Designing a nanobody against a Paenibacillus nuclear transport factor 2 family protein

Target sequence: MSVYYSQQIDNVERNGKAPYDKITLLVRNQCPQQSNLLVRLTANDAVFAQHLHRLMPTGVPNAEVQLSDIRLIGGKIVVQLFTTISGRHPLDVILRVYNRRGHIIHEWGMLSFTEITG

Starting nanobody, numbered sequentially along its chain: QVQLQESGGGLVQAGGSLRLSCAASERIVSTYPMGWFRQGPGKEREFAAAILSYDGTTYYADSVKGRFTISRDNDKNTVYLQMNSLKPDDTAVYYCAALKSFSTDDGEFNVEPAYWGQGTQVTVSS

Here is the predicted structure of the unmutated complex.
Amino acid sequence: MSVYYSQQIDNVERNGKAPYDKITLLVRNQCPQQSNLLVRLTANDAVFAQHLHRLMPTGVPNAEVQLSDIRLIGGKIVVQLFTTISGRHPLDVILRVYNRRGHIIHEWGMLSFTEITG
Amino acid sequence: QVQLQESGGGLVQAGGSLRLSCAASERIVSTYPMGWFRQGPGKEREFAAAILSYDGTTYYADSVKGRFTISRDNDKNTVYLQMNSLKPDDTAVYYCAALKSFSTDDGEFNVEPAYWGQGTQVTVSS
Repeated sequence: MSVYYSQQIDNVERNGKAPYDKITLLVRNQCPQQSNLLVRLTANDAVFAQHLHRLMPTGVPNAEVQLSDIRLIGGKIVVQLFTTISGRHPLDVILRVYNRRGHIIHEWGMLSFTEITG
Repeated sequence: QVQLQESGGGLVQAGGSLRLSCAASERIVSTYPMGWFRQGPGKEREFAAAILSYDGTTYYADSVKGRFTISRDNDKNTVYLQMNSLKPDDTAVYYCAALKSFSTDDGEFNVEPAYWGQGTQVTVSS
């Protein structure tokens, strides 16, 4: 099992408003084996959303999942990815962050994620 | 290992056009934001254009906006830069890059490249 985490999204409220509204996350399995994927979102280290998916092998339908319009809450946000497959580059990931006006603030690829090895 | 190879540079008269290509060694054009940078004589390397991975949204430096177009072909794993209405000030080595991250705040860009190509020279004569 491998764990990846995003860069921190600083969504702390200012003047009663958090600056960022939502994210979109695309995760694609790059391995010839199917994988279970748990997506966990934390704010100030507290979980506020979880999504469980099964990703089919690379090149097979449903080898990827798109999680659109995941609303953020205030705080320091981290996206965590737990996968049942380990190895070199088992996933492709795109994380996009939007502000409250619908503007793209960040687009981060897999190289921006940090692997936590157990 | 990711490798990026630019091509299509050359000598062109002012007002002319060139199309640059950037072939990637792996399936990265659909999975990473991609960018073009340039370095003119005696200048630092500067951002020119980016194309985002998720939906192909594009961004341009003010100095090239309206004249340059970034595009991609995911099946060929290739990024392009169409350069029109070229000026002598566009003379530079042009670099393709795969981006670790792309960020913008109201027209200001923070772009972090992860992999660079070797560059292709564009020279625009008067």

All structures and outcomes here are computed predictions about the binding interface, not measurements.

1. What happens with the nanobody swaps Tyr32Phe and Tyr54Glu? Tyr32 rests on the target's Leu111, while Tyr54 lies against target Thr24, Gln66 and Arg96 and hydrogen-bonds to Gln66 and Glu107. Predicted binding is reduced. Phe32 keeps Leu111, but Glu54 reaches only target Leu26, so losing the ring's contacts is the likelier cause.

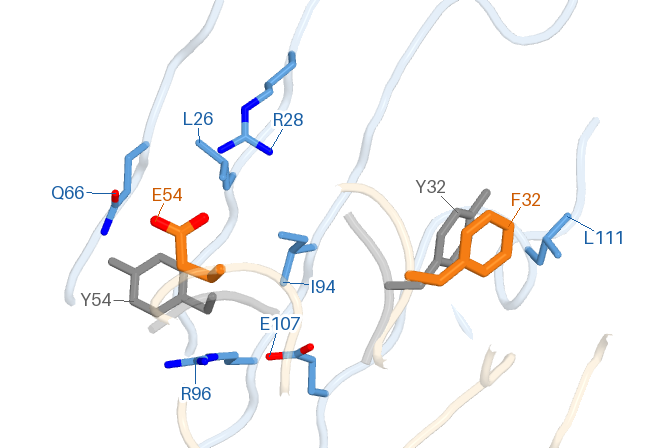
Tyr54Glu and Tyr32Phe near target Leu26, Gln66 and Leu111, with old side chains gray, new ones orange and target residues blue. The close-ups each come from a single predicted structure, whose polar contacts are dashed; the text goes by what most predictions agree on, which may be fewer bonds.

2. How does the starting design, still the incumbent, take Thr104Met and Asp105Glu in CDR3? Thr104 pairs backbones with target Ile105, and Asp105 has no steady partner. The mutant is expected to reduce affinity sharply. The pairing survives and Glu105 meets Ile105, although Tyr54 loses its backbone bond to target Glu107. These changes hardly explain so large a drop.

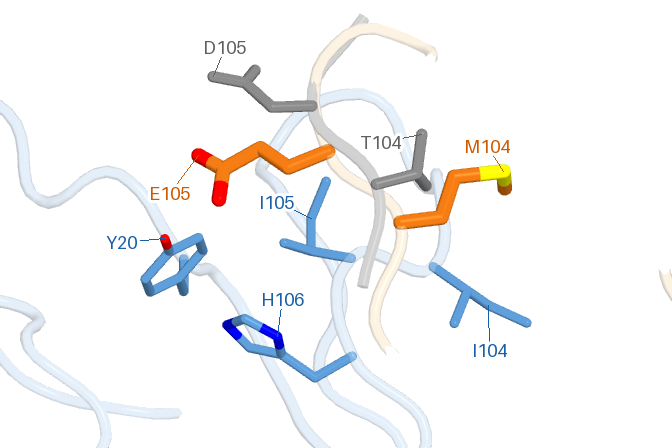
Thr104Met and Asp105Glu beside target Ile105 and His106.

3. What about Thr31Val, Tyr54Trp and Ala114Ile? Thr31 touches target Asp92, Tyr54 bonds to Gln66 and Glu107, and Ala114 grazes Leu111. Together they are predicted to impair binding. Val31 and Ile114 keep the old contacts. Trp54 spreads onto target Leu25, Leu26 and Ile94 but forms neither hydrogen bond, suggesting that extra bulk cannot replace polar contacts.

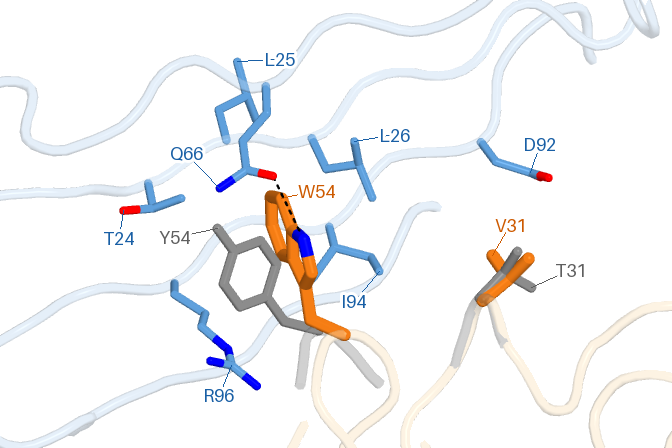
Tyr54Trp and Thr31Val among target Leu26, Gln66, Asp92 and Ile94.

4. Where do Ser53Ala, Asp105Glu and Asp106Tyr lead? Ser53 sits on target Ile94 and bonds through its backbone to Glu107, while neither aspartate has a lasting contact. Predicted binding is improved, and this mutant becomes the incumbent. Ala53 keeps both interactions, so the hydroxyl seems dispensable. Glu105 only brushes target Tyr20 and Tyr106 finds no partner, leaving the gain unexplained.

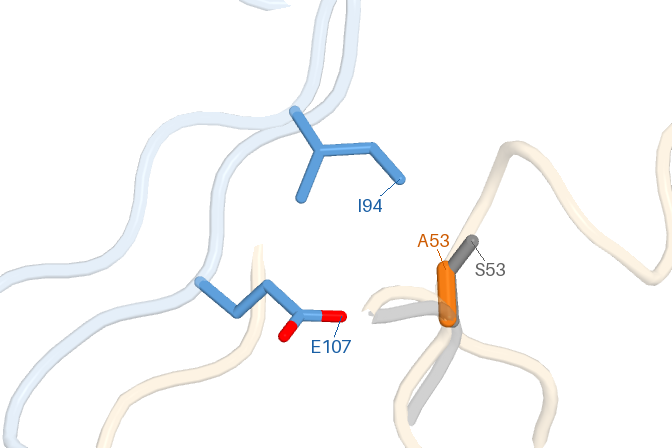
Ser53Ala beside target Ile94 and Glu107.

5. What follows from Pro33His, Phe102Lys and Tyr115Leu? Pro33 rests against target Glu107, Phe102 pairs backbones with it, and Tyr115 covers Leu111. The trio is expected to reduce affinity. The nanobody shifts, with His33 bonding to the target backbone at Glu107 and Gly109 and Lys102 keeping the pairing. Leu115 lets go of Leu111, and lost packing on target Asp92, Ile94 and Ile104 may outweigh the new contacts.

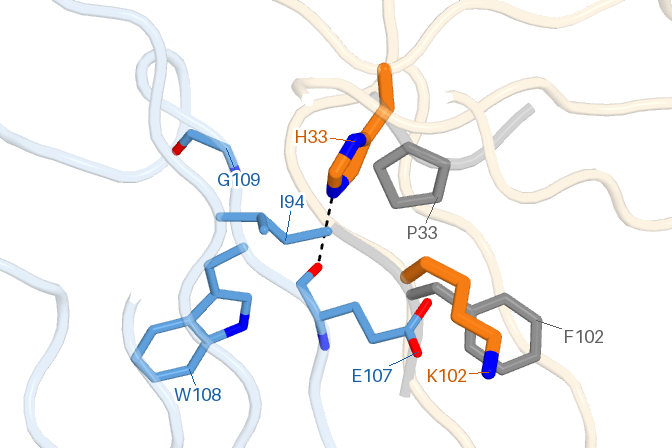
Phe102Lys and Pro33His near target Ile94, Glu107 and Gly109.

6. How do Tyr32Trp and Tyr54Asp fare? Tyr32 touches target Leu111, and Tyr54 spans Thr24, Leu26, Gln66 and Arg96. Predicted binding is greatly reduced. Trp32 stays on Leu111, but Asp54 scarcely reaches Arg96. As with glutamate, an acid seems a poor substitute for a ring on this partly hydrophobic patch.

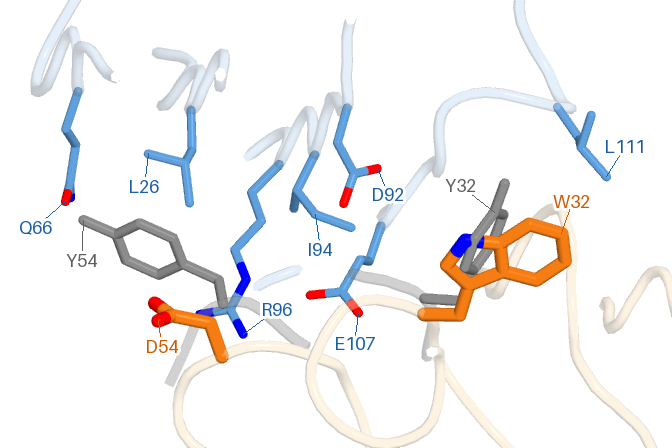
Tyr54Asp and Tyr32Trp with target Leu26, Gln66, Arg96 and Leu111.

7. What is the effect of Tyr32Pro and Lys100Arg? Both original residues touch target Leu111, and Lys100 also pairs backbones with Gly109. Predicted binding is essentially unchanged, so the incumbent stays. Pro32 still meets Leu111, while Arg100 gives up the Gly109 pairing, bonds to the Leu111 backbone and leans on Ser112. The gains and losses may cancel.

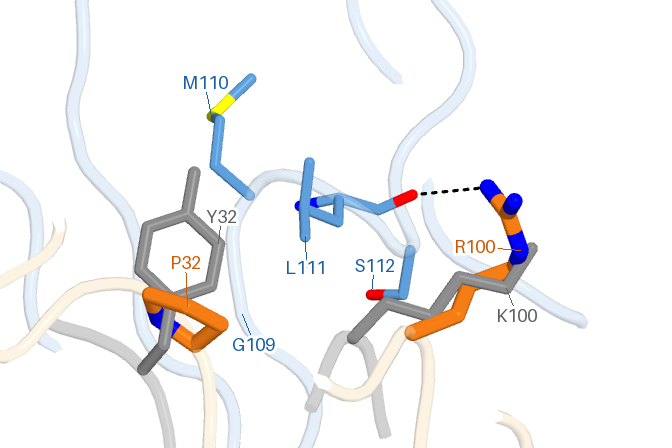
Lys100Arg and Tyr32Pro near target Gly109, Leu111 and Ser112.

8. What do Thr31Val and Ser103Lys do? Thr31 lies against target Asp92, and Ser103 hydrogen-bonds to His106. This pair is predicted to impair binding. Val31 retains its contact, but Lys103 rests on His106 without bonding, and Lys100 loses its pairing with target Gly109. A long side chain at 103 may unsettle CDR3 along the target strand.

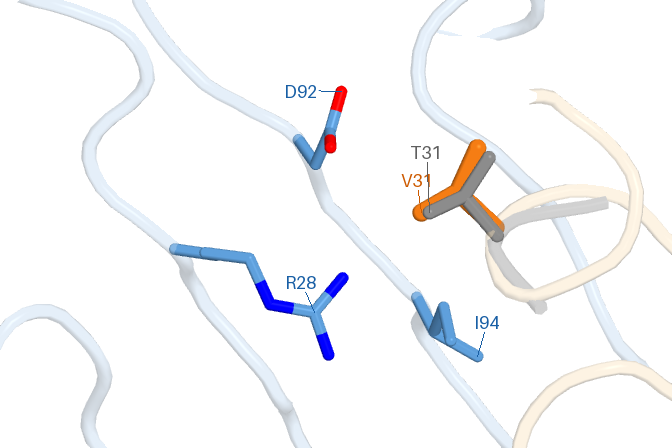
Thr31Val beside target Arg28, Asp92 and Ile94.

9. What comes of Tyr32Phe, Pro33Arg, Thr57Ile and Thr104Met? The old residues touch target Leu111, Glu107, Ile104 and Ile105, respectively. The mutant is expected to enhance affinity and takes over as incumbent. Arg33 adds a salt bridge to Glu107, a plausible source of the gain, though no swap is tested alone. Phe32 and Met104 preserve their contacts, Ile57 skims Arg96 and Ile104, and Tyr54 loses its Gln66 bond. Met104 and Glu105, unfavorable together in the second mutant, now coexist, so context appears to matter.

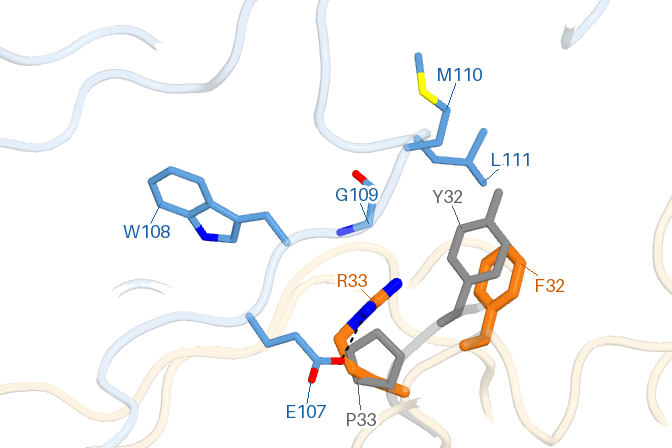
Pro33Arg and Tyr32Phe near target Glu107 and Leu111.

10. How does this incumbent respond to Phe32Ala, Arg33Asn and Ser103His? Phe32 covers target Leu111, Arg33 forms the Glu107 salt bridge, and Ser103 bonds to His106. Predicted binding falls steeply. No reliable pose emerges, so new contacts are unknown, but removing a hydrophobic ring and a complementary charge together could be costly.

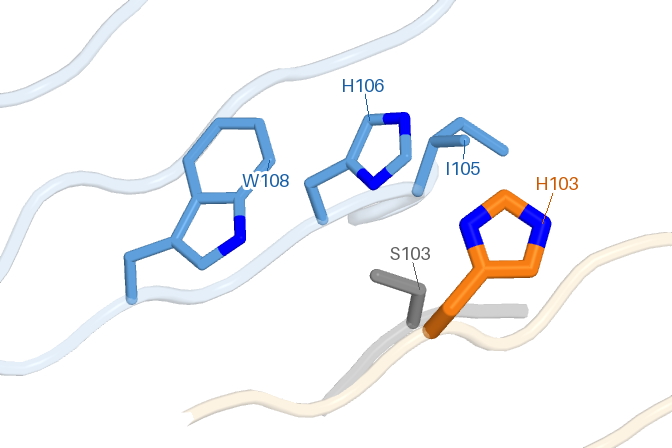
Ser103His beside target Ile105, His106 and Trp108.

11. And with Phe32Tyr, Arg33Phe, Tyr54Phe and Ser103Gly? These positions currently meet target Leu111, Glu107, Leu26 and His106, in that order. The set is predicted to impair binding severely, and the nanobody cannot be placed with confidence. Arginine's charge and the hydroxyls at 54 and 103 all vanish, and any could contribute.

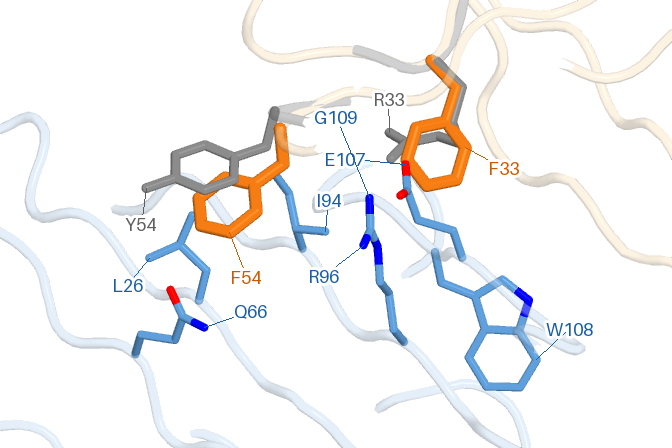
Tyr54Phe and Arg33Phe, laid onto the incumbent's pose, near target Leu26 and Glu107.

12. What results from Thr31Ala, Leu52Ala, Tyr59Lys and Lys100Leu? Thr31 and Tyr59 lightly touch the target near Asp92 and Ile104, Leu52 rests on Glu107, and Lys100 engages Gly109 and Leu111. A large reduction in affinity is expected. The pose is too uncertain to read, though trimming side chains at 31 and 52 may remove useful packing.

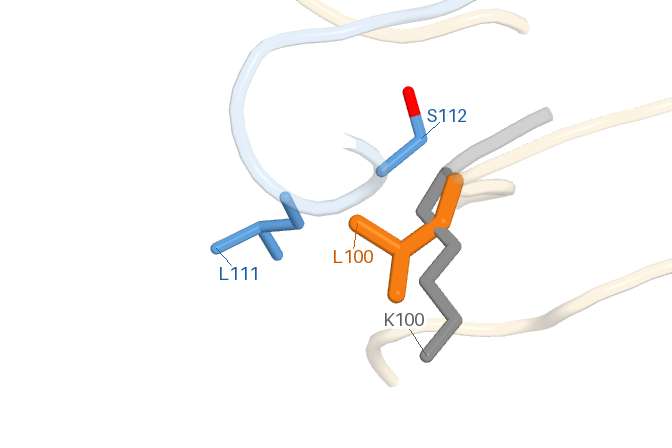
Lys100Leu, laid onto the incumbent's pose, beside target Leu111 and Ser112.

13. What about Asn110Thr and Val111Pro, two CDR3 positions without steady target contacts? Predicted binding is improved, making this the new incumbent. Neither new residue engages the target, yet Phe102 gains target Ile104, Lys100 bonds through its backbone to Ser112, and Thr31 regains Asp92, while Leu52 and Ala53 lose contacts. The effect is probably indirect, perhaps because proline restricts the loop's shape.

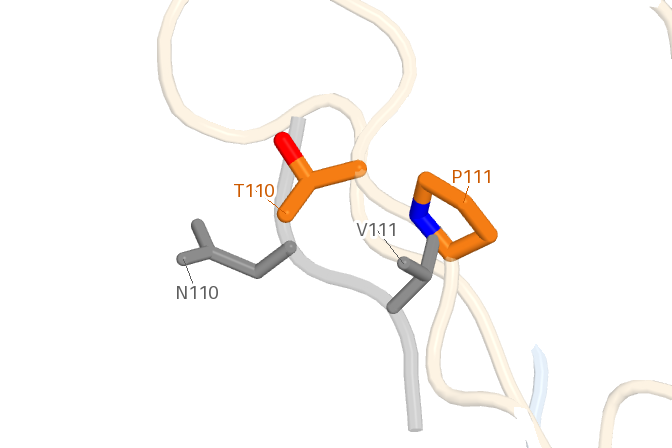
Asn110Thr and Val111Pro, with no target residue close enough to be drawn.

14. How do Leu52Gln and Phe102Asn turn out? Leu52 grazes target Arg96 and Glu107, while Phe102 lies on Ile104 and Glu107 and pairs backbones with the latter. They are expected to reduce affinity greatly, and no dependable pose is found. Both swaps replace hydrophobic groups with amides, and asparagine is unlikely to cover Ile104 as a ring does.

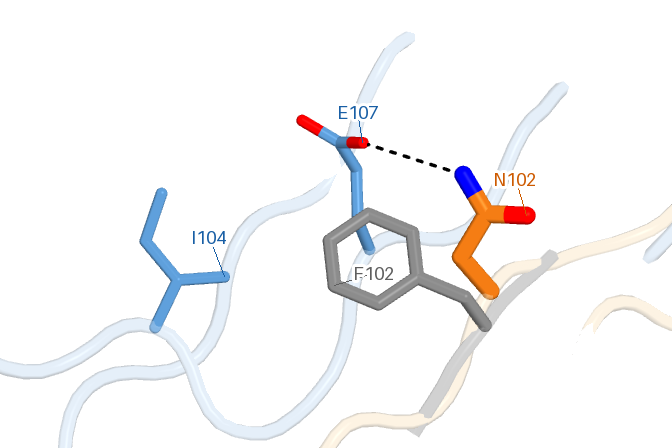
Phe102Asn beside target Ile104 and Glu107.

15. What happens with Phe32Tyr, Phe102Met, Met104Ile and Glu105Val? The incumbent's side chains rest on target Leu111, Ile104 and Glu107, Ile105, and His106, respectively. Predicted binding is much reduced. Tyr32 keeps Leu111 and both backbone pairings persist, but the packing at 102, 104 and 105 largely disappears. Backbone bonds alone seem insufficient along this strand.

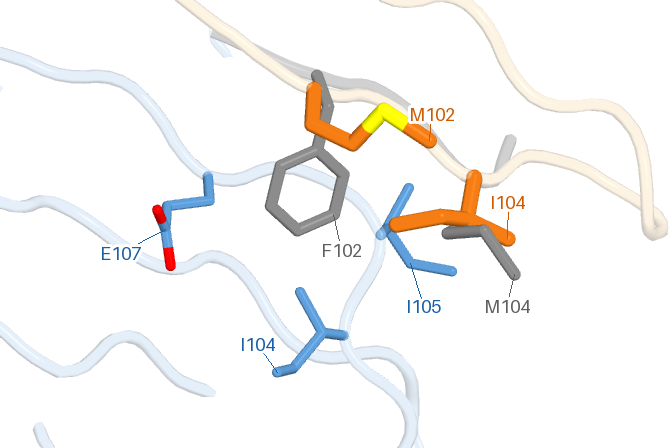
Phe102Met and Met104Ile along target Ile104, Ile105 and Glu107.

16. What do Ser103Trp and Met104Phe bring? Ser103 sits lightly by target Ile105 and His106, and Met104 both pairs with and leans on Ile105. The mutant is predicted to impair binding heavily. Trp103 contacts both target residues, but Phe104 keeps only the backbone bond and Glu105 leaves His106. The added rings may crowd this stretch.

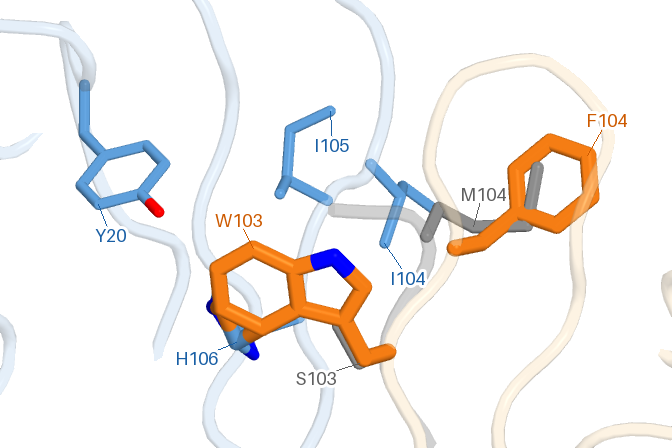
Ser103Trp and Met104Phe near target Ile105 and His106.

17. Where do Arg33Thr, Asp55Tyr and Ser103His leave the design? Arg33 and Asp55 form salt bridges with target Glu107 and Arg96, and Ser103 grazes Ile105 and His106. Predicted binding drops markedly. Thr33 hydrogen-bonds to Glu107, Tyr55 bonds to target Gln66, and His103 meets His106 as Glu105 loses it. Neutral hydrogen bonds probably fail to make up for the charge pairs.

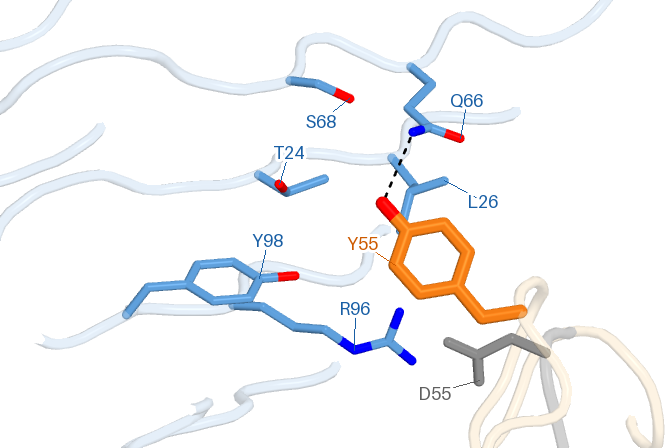
Asp55Tyr near target Gln66 and Arg96.

18. What is the effect of Arg33His, Leu52Glu, Glu105Trp and Ala114Glu? Arg33 bridges to target Glu107, Leu52 brushes Arg96 and Glu107, Glu105 rests on His106, and Ala114 skims Leu111. Affinity is expected to be far lower, with no trustworthy pose. Removing the arginine while adding an acid near Glu107 could turn attraction into repulsion.

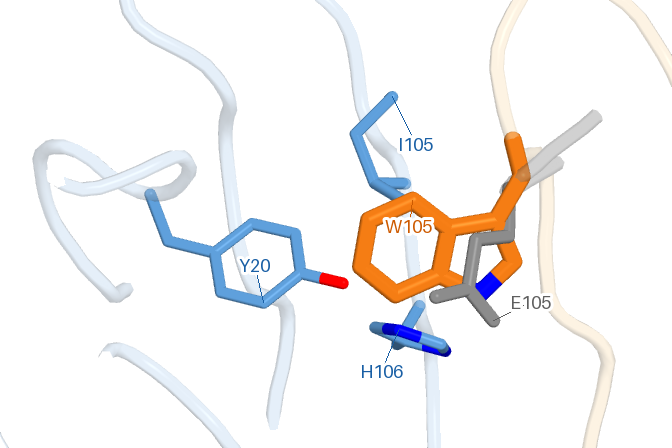
Glu105Trp, laid onto the incumbent's pose, near target Tyr20, Ile105 and His106.

The best design is the thirteenth mutant, carrying Tyr32Phe, Pro33Arg, Ser53Ala, Thr57Ile, Thr104Met, Asp105Glu, Asp106Tyr, Asn110Thr and Val111Pro. Its modelled interface is confident, and its predicted binding is far better than at the start.

Final sequence: QVQLQESGGGLVQAGGSLRLSCAASERIVSTFRMGWFRQGPGKEREFAAAILAYDGITYYADSVKGRFTISRDNDKNTVYLQMNSLKPDDTAVYYCAALKSFSMEYGEFTPEPAYWGQGTQVTVSS

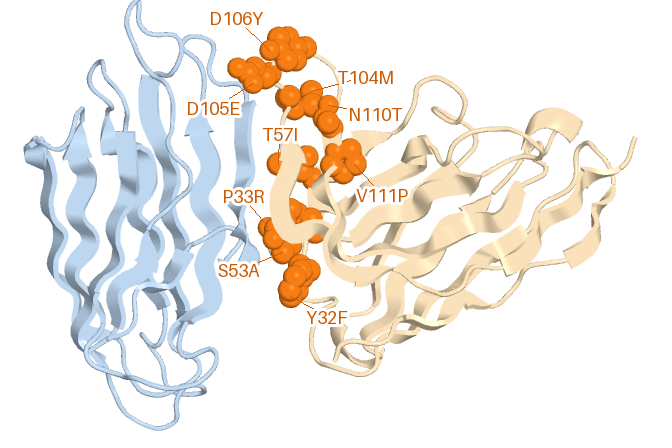
The final complex, with the target pale blue, the nanobody pale orange and side chains that differ from the start as orange spheres.

The predictions favor a binder whose CDR3 runs along the target strand, with positions 100, 102 and 104 pairing backbones with target Gly109, Glu107 and Ile105. Side chains appear to reinforce this: Phe102 covers target Ile104, Met104 lies on Ile105, Ser101 meets Trp108 and Glu105 meets His106. Around target Leu111, the favored design places Phe32, Lys100 and Tyr115, although proline at 32 is tolerated alongside Arg100.

The predictions also favor complementary charges, with Arg33 facing target Glu107 and Asp55 facing Arg96. Tyr54 supplies both a ring and a hydroxyl, finally resting on target Leu26, Arg28 and Ile94 and bonding to Arg28 and Asp92. Away from the target, Thr110 with Pro111 is preferred.

The changes to avoid are acids at 54, loss of either salt bridge, and replacement of Leu52, Phe102 or Ser103. Because every mutant combines swaps, these preferences remain inferences about individual positions.